# Side-chain chemistry of a minibinder against an antibiotic biosynthesis monooxygenase

The site on this antibiotic biosynthesis monooxygenase from Desulfolutivibrio poses a mixed chemical problem. Its loops and short helices place greasy side chains among acids, arginines and exposed backbone, so a binder must cover nonpolar surface while accommodating the polar groups beside it.

Target sequence: MIARVWTCRTPRRKADAFETHLRATGVAEVEKTPGGAGATVLRRDCAGVTHFVMISYWESYEAIRTFAGEDIDRAWLHGDDAAFELDPDLFVTHHQVVCGG

Starting binder: MPKFSLEVREGSDGRLILLVRIDSSSEEDIKEVLRVLIEELKKAGIDKGVTIWVWLPDGKFAVVKLIPTEEPGLFRSPMVIFEKRR

Backbone model:
Amino acid sequence: MIARVWTCRTPRRKADAFETHLRATGVAEVEKTPGGAGATVLRRDCAGVTHFVMISYWESYEAIRTFAGEDIDRAWLHGDDAAFELDPDLFVTHHQVVCGG
Amino acid sequence: MPKFSLEVREGSDGRLILLVRIDSSSEEDIKEVLRVLIEELKKAGIDKGVTIWVWLPDGKFAVVKLIPTEEPGLFRSPMVIFEKRR
């Protein structure tokens, strides 16, 4: 089991709309990709900025390539993400899941 | 220099979001537009991070992060070009 971690920020005023968008796009696409094993999205509101962490779970690196393309370390973004004034990390990290929780 | 359009947005934390449409998909042309924009940001005294969204004519888009360095007006500018999957 591999965890793929992506981090981004929005203005707080856009955060609720972005969370809905993220559920309908990124989270849903993980769930429908063969070898995708779900996602957890973390949110922290801080002054005028909201931080998001999306953790997606994968059975294999091949499943990740199906989702994210050949360069798996790049974030997978939608052009529509700009509507939320998104400040995304452009790169992600991959982690072996060593225990559940 | 390719033709481009620019819209500037200001976030609540003082960061800028630049929305750019360029009439070329070549990485060379994208970088030339970015060079012009970075020079204008330097002239304007921008010292916070900037996110630049670049729409291209072939359904691709790029995202560029301008990351302030210790030298005023100097940025690191990582860029990723994305294919449109939808």

The starting design, an 86-residue minibinder, meets the site mainly with its β-strands. Each variant makes swaps in the best design so far and is compared with it. All structures and effects come from computation, and none from experiment.

## 1. I17Y and R86Y

The binder's Ile17, on strand 2, rests against target Glu85, while its loop residue Arg86 pairs with target Glu29 near the like-charged Lys32. Swapping both for tyrosine leaves predicted binding about the same, so the starting design stays. Tyr17 adds a hydrogen bond to the Glu85 backbone and Tyr86 loses contact, changes that may cancel.

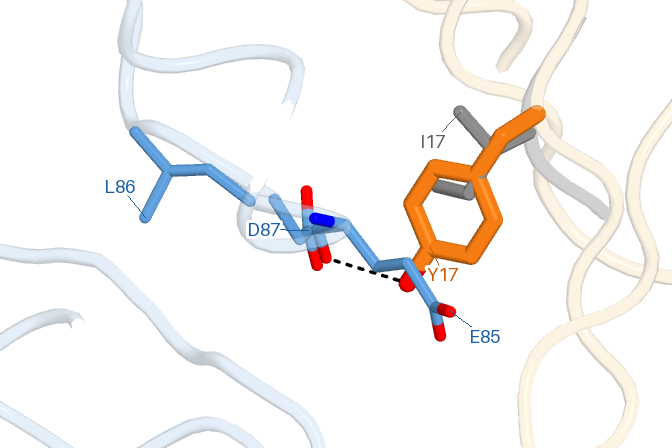
I17Y beside target Glu85, Leu86 and Asp87, with the old side chain gray, the new one orange and target residues blue. Each close-up shows one of several predicted models, with close polar atoms joined by dashes; the text follows the consensus of the predictions, so the two can differ.

## 2. I17R and R86Y

The same binder residues, facing target Glu85 and Glu29, become arginine and tyrosine. Computed binding again hardly moves. Arg17 makes the same contacts as Tyr17 and Tyr86 only grazes Glu29, suggesting that both positions are tolerant.

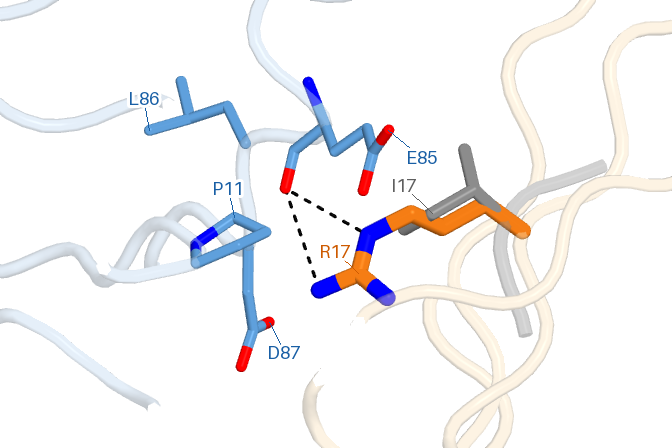
I17R with target Pro11, Glu85, Leu86 and Asp87.

## 3. P78E

Binder Pro78, on strand 5, only brushes target Leu90. The predicted effect of glutamate is positive, and the swap is carried forward. Glu78 lies against target Phe91, probably through its methylene groups, and removing proline may also suit the strand.

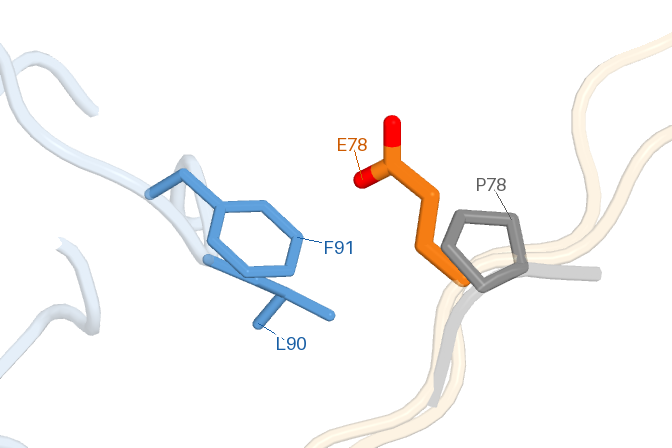
P78E beside target Leu90 and Phe91.

## 4. I22S

Binder Ile22, on strand 2, has no lasting contact with the target. Serine leaves computed binding essentially level and is not kept. It also stays clear of the target, which likely explains the indifference.

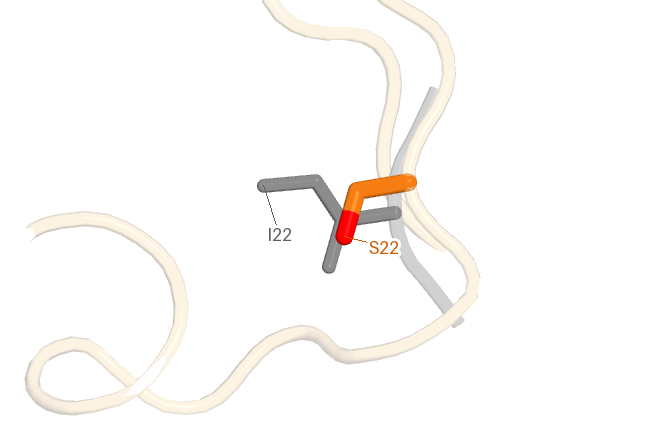
I22S, with no target residue near enough to draw.

## 5. F82R and R85P

Binder Phe82, on strand 5, covers target Trp76 and Leu77, and binder Arg85, in the following loop, leans on Trp76. With arginine and proline in their places, predicted binding is weaker. Arg82 hydrogen-bonds to the backbone of target Arg74 and Ala75, while Pro85 touches Trp76 and His78. Lost aromatic packing is a plausible cost, although proline may contribute.

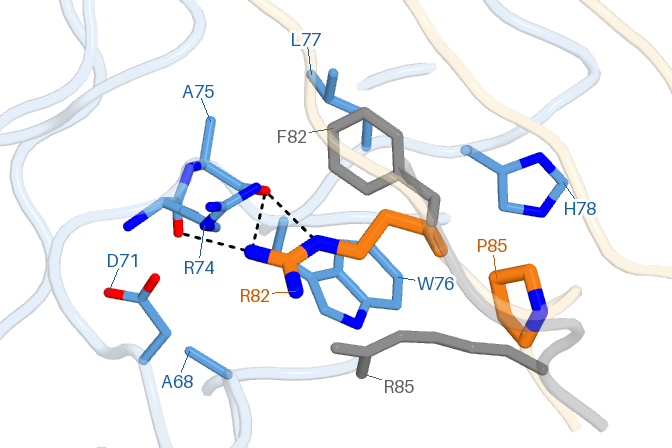
F82R and R85P near target Arg74, Ala75, Trp76, Leu77 and His78.

## 6. K65H and I81E

Binder Lys65, on strand 4, forms salt bridges with target Asp87 and Asp89, bonds to the Pro88 backbone and touches Leu90, close to the like-charged Arg9. Binder Ile81 skims target Arg74. The double swap is computed to be unfavorable. His65 retains Pro88 and Leu90 but engages neither aspartate, and Glu81 still only skims Arg74. Losing all polar contact with those acids may matter, but neither swap is isolated.

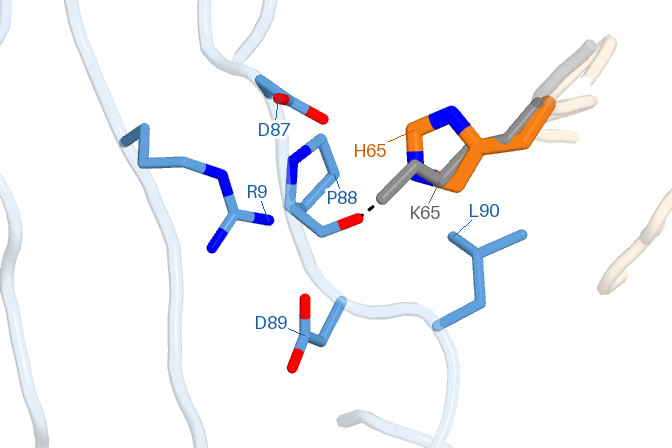
K65H among target Arg9, Asp87, Pro88, Asp89 and Leu90.

## 7. F61V

Binder Phe61, on strand 4, lies across target Leu77, His78 and Gly79. With valine, computed binding goes down. Val61 reaches only Gly79, apparently too short to cover this stretch as the ring does.

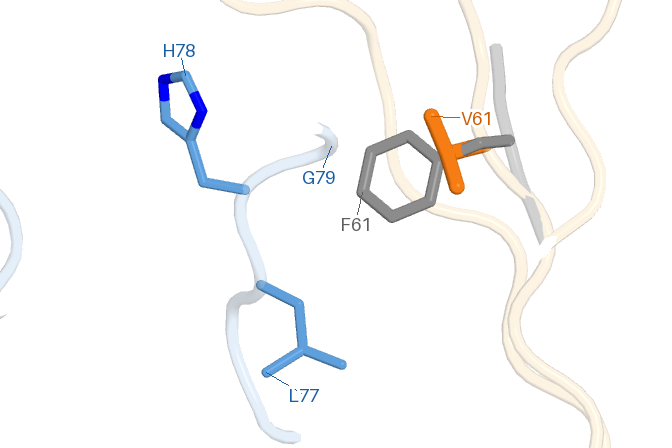
F61V opposite target Leu77, His78 and Gly79.

## 8. T51L and F61Y

Binder Thr51, on strand 3 at the fringe of target Leu86, Asp87 and Pro88, becomes leucine, while Phe61 gains a hydroxyl. Predicted binding is much weaker. Tyr61 keeps the ring's contacts and bonds to the backbone of target Leu77. Leu51 settles on Pro88, which binder Trp53 no longer touches. Leucine may crowd out the tryptophan, but the hydroxyl could also be costly.

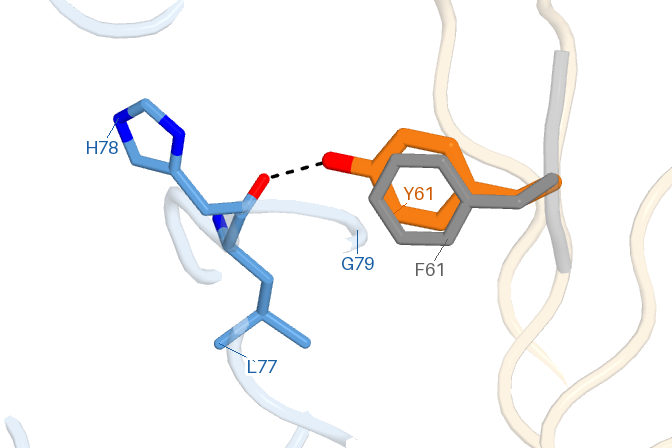
F61Y against target Leu77, His78 and Gly79.

## 9. R85E

This swap reverses the charge of binder Arg85, which rests on target Trp76. The predicted effect is negligible, and arginine stays. Glu85 on the binder instead touches and hydrogen-bonds to target His78, perhaps trading one modest contact for another.

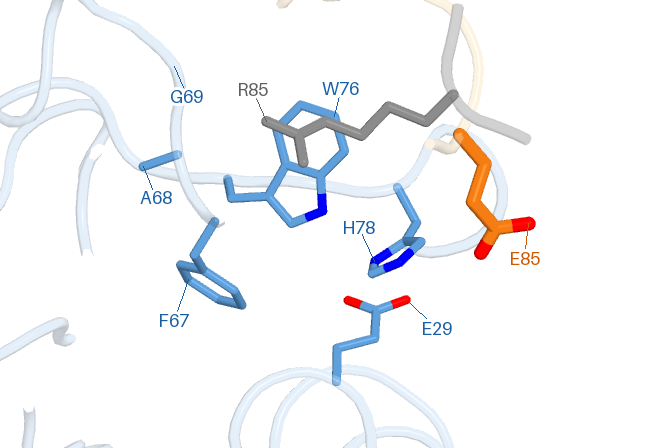
R85E near target Glu29, Phe67, Trp76 and His78.

## 10. W53R

Binder Trp53, on strand 3, sits against target Asp81, Ala82 and Pro88. With arginine, the design is far less likely to bind, by the model. Arg53 keeps Asp81 and Ala82, but loses Pro88 and forms no salt bridge. The spot seems to need a broad ring despite the nearby acid.

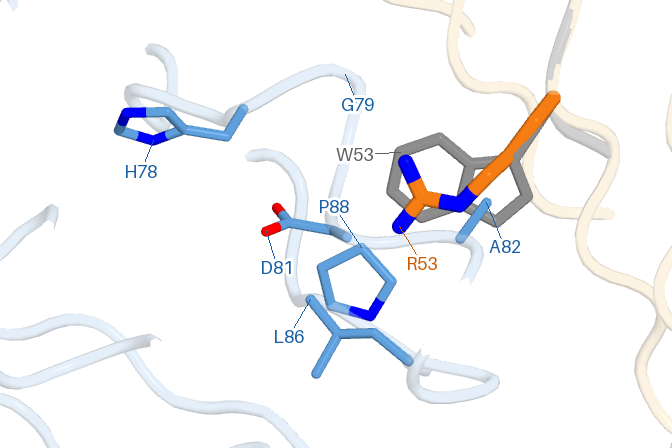
W53R among target Asp81, Ala82, Leu86 and Pro88.

## 11. R85K

Binder Arg85, lying on target Trp76, becomes lysine. Computed binding is about unchanged, and the swap is not adopted. Lys85 preserves the contact, presumably because its aliphatic stem serves equally well.

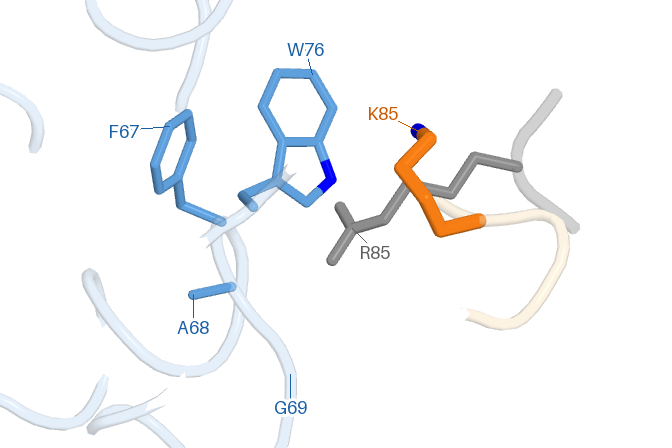
R85K beside target Phe67, Ala68, Gly69 and Trp76.

## 12. F61I

Isoleucine replaces binder Phe61 over target Leu77, His78 and Gly79. The predicted effect is negative. Ile61 merely grazes Gly79, so hydrophobicity without the ring's shape and reach appears insufficient.

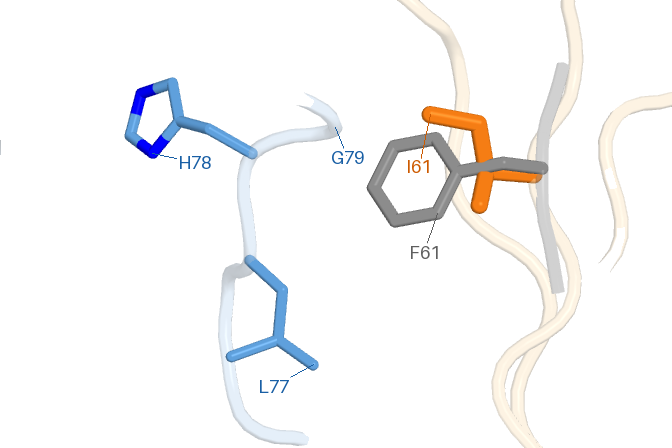
F61I facing target Leu77, His78 and Gly79.

## 13. F61R and M79I

Binder Phe61 now becomes arginine, and binder Met79, on strand 5 in faint contact with target Leu90, becomes isoleucine. Computed binding goes down. Ile79 remains marginal, while Arg61 hardly reaches target Gly79 and abandons Leu77 and His78. Given the valine and isoleucine results at position 61, the missing ring is the likelier cause.

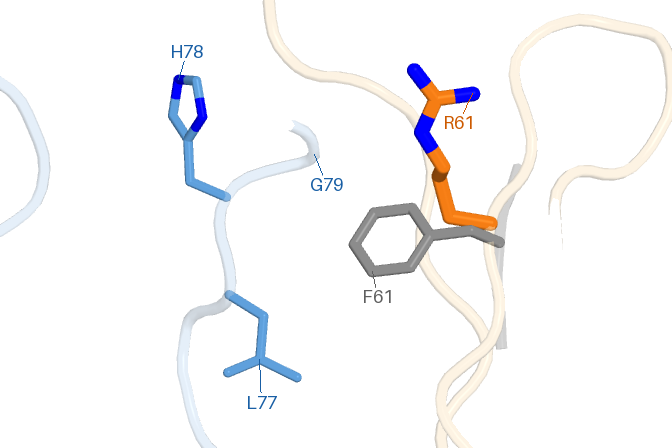
F61R next to target Leu77, His78 and Gly79.

## 14. K65Q

Glutamine replaces binder Lys65, which pairs with target Asp87 and Asp89 but sits near Arg9. Predicted binding is stronger, and the swap joins P78E in the best design so far. Gln65 hydrogen-bonds to Asp87 and the Pro88 backbone and still touches Leu90. It plausibly relieves repulsion from Arg9 while holding Asp87, which histidine does not. Elsewhere, binder Arg85 gains a salt bridge to target Glu29, and Trp53 slips off Pro88.

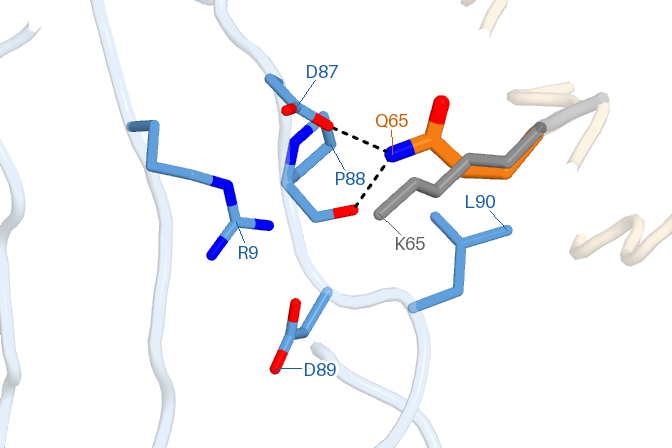
K65Q among target Arg9, Asp87, Pro88, Asp89 and Leu90.

## 15. R15M and I81H

Binder Arg15, on strand 2, forms a salt bridge with target Asp87, and binder Ile81 now bonds through its backbone to target Arg74. Together the swaps are computed to be strongly unfavorable. His81 preserves the backbone bond, whereas Met15 touches Asp87 without balancing its charge. That loss is the likelier cause, though it is not isolated, and the bridge from binder Arg85 to target Glu29 also disappears.

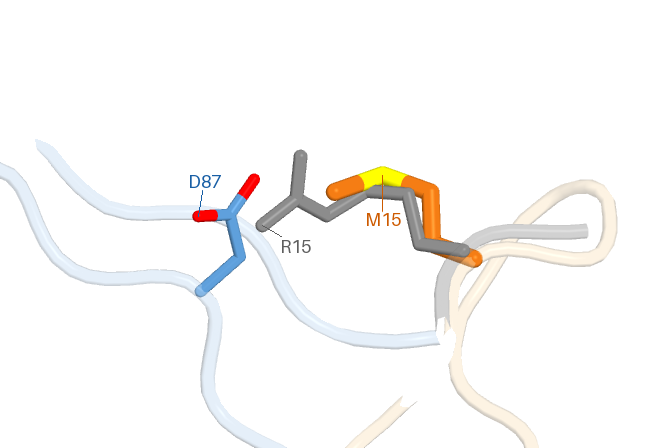
R15M beside target Asp87.

## 16. A62P and K84E

Neither binder Ala62, on strand 4, nor binder Lys84, in the terminal loop, holds a steady contact with the target. With proline and glutamate, computed binding goes up, and both are carried forward. Glu84 hydrogen-bonds to the backbone of target Gly79, while Pro62 makes no contact. Binder Trp53 gains target Leu77 and Pro88, and binder Phe82 gains Leu90. The sheet may be seated more closely, through either swap or both.

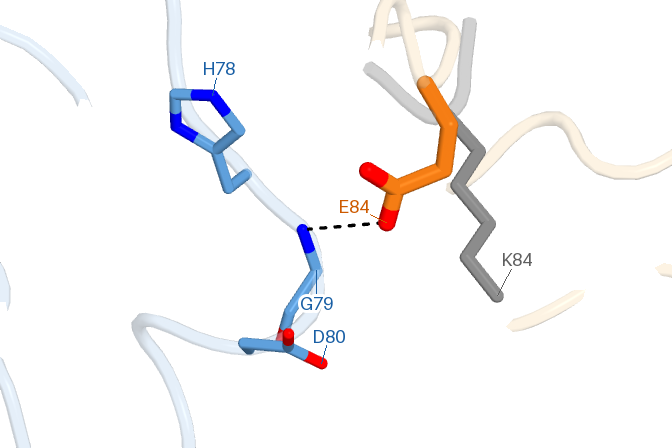
K84E near target His78, Gly79 and Asp80.

## 17. I17R and R85M

Binder Ile17 still rests on target Glu85, while binder Arg85 now bonds to the backbone of target Thr66 and Phe67 and lies against Phe67 and Trp76. The variant is less likely to bind, by the model. Arg17 adds its bond to the Glu85 backbone, but Met85 keeps only Trp76, and binder Glu10 and Ser12 lose their contacts. Since I17R appears in a neutral variant earlier, the cost may lie with position 85, whose polar bonds are absent when glutamate and lysine are tolerated there.

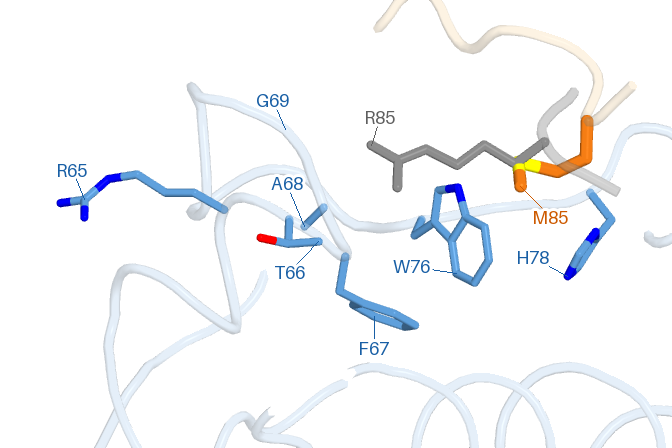
R85M near target Thr66, Phe67 and Trp76.

## 18. W53K

Lysine replaces binder Trp53, which now spans target Leu77, Asp81, Ala82, Leu86 and Pro88. Predicted binding is far weaker, and the model cannot place the binder reliably. As with arginine, a slender charged chain probably cannot fill the indole's space.

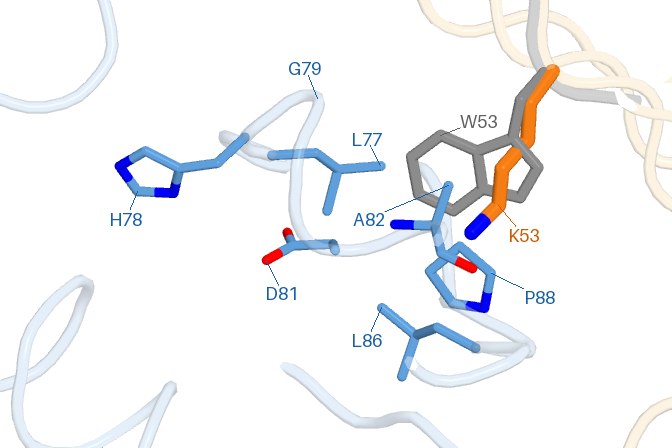
W53K laid onto the earlier design's pose, among target Leu77, Asp81, Ala82, Leu86 and Pro88.

## 19. R15Y and R86Y

Tyrosines replace binder Arg15, the partner of target Asp87, and binder Arg86, now only grazing target Glu29. The predicted effect is negative. Tyr15 touches Asp87 and bonds to the backbone of target Glu85, while Tyr86 makes no steady contact. R86Y appears in neutral variants earlier, so the lost salt bridge at position 15 is again the likely cost.

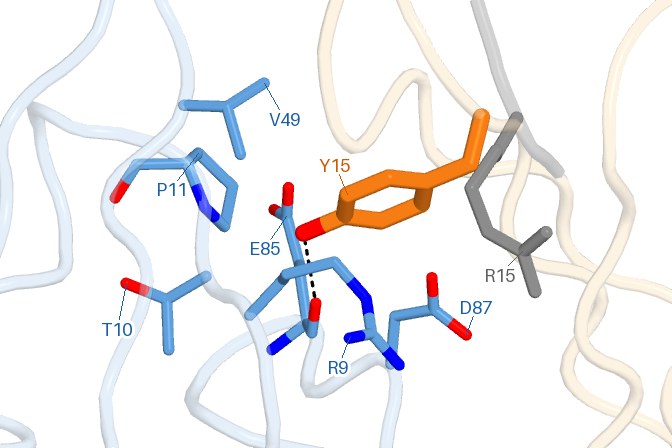
R15Y near target Arg9, Glu85 and Asp87.

## What the target asks of a binder

The best design overall is variant 16, which carries A62P, K65Q, P78E and K84E. Its interface is modelled with confidence, and its predicted binding is much stronger than that of the starting design.

Final binder: MPKFSLEVREGSDGRLILLVRIDSSSEEDIKEVLRVLIEELKKAGIDKGVTIWVWLPDGKFPVVQLIPTEEPGLFRSEMVIFEERR

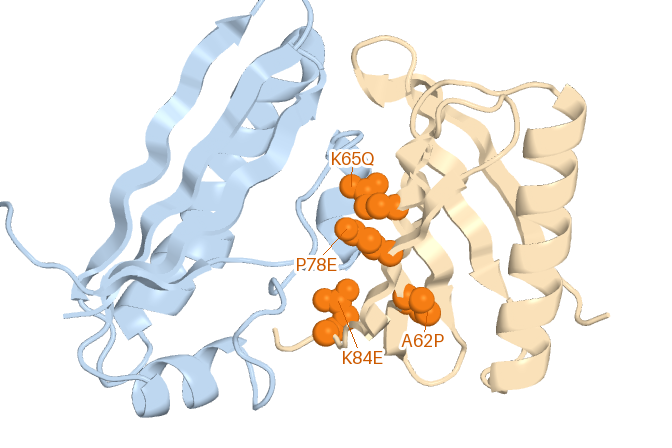
The final complex, with the target pale blue, the binder pale orange and side chains that differ from the start as orange spheres.

The predictions favor an aromatic core on the binder. Trp53 covers target Ala82, Leu86 and Pro88, Phe61 lies along target Leu77 to Gly79, and Phe82, on less direct evidence, shields target Trp76 and Leu77.

Around this core they favor polar groups matched to their surroundings. Binder Arg15 supplies a charge for target Asp87, while neutral Gln65 bonds to the same acid without repelling target Arg9. Binder Glu78 reaches target Phe91, Glu84 (tested only with Pro62) meets the target's Gly79 backbone, and Arg85 appears useful once it engages the backbone of target Thr66 and Phe67.

Binder positions 17, 22 and 86 seem permissive. The predictions argue against small or charged replacements for the core rings, against removing the charge at position 15, and against combining leucine at 51 with tyrosine at 61.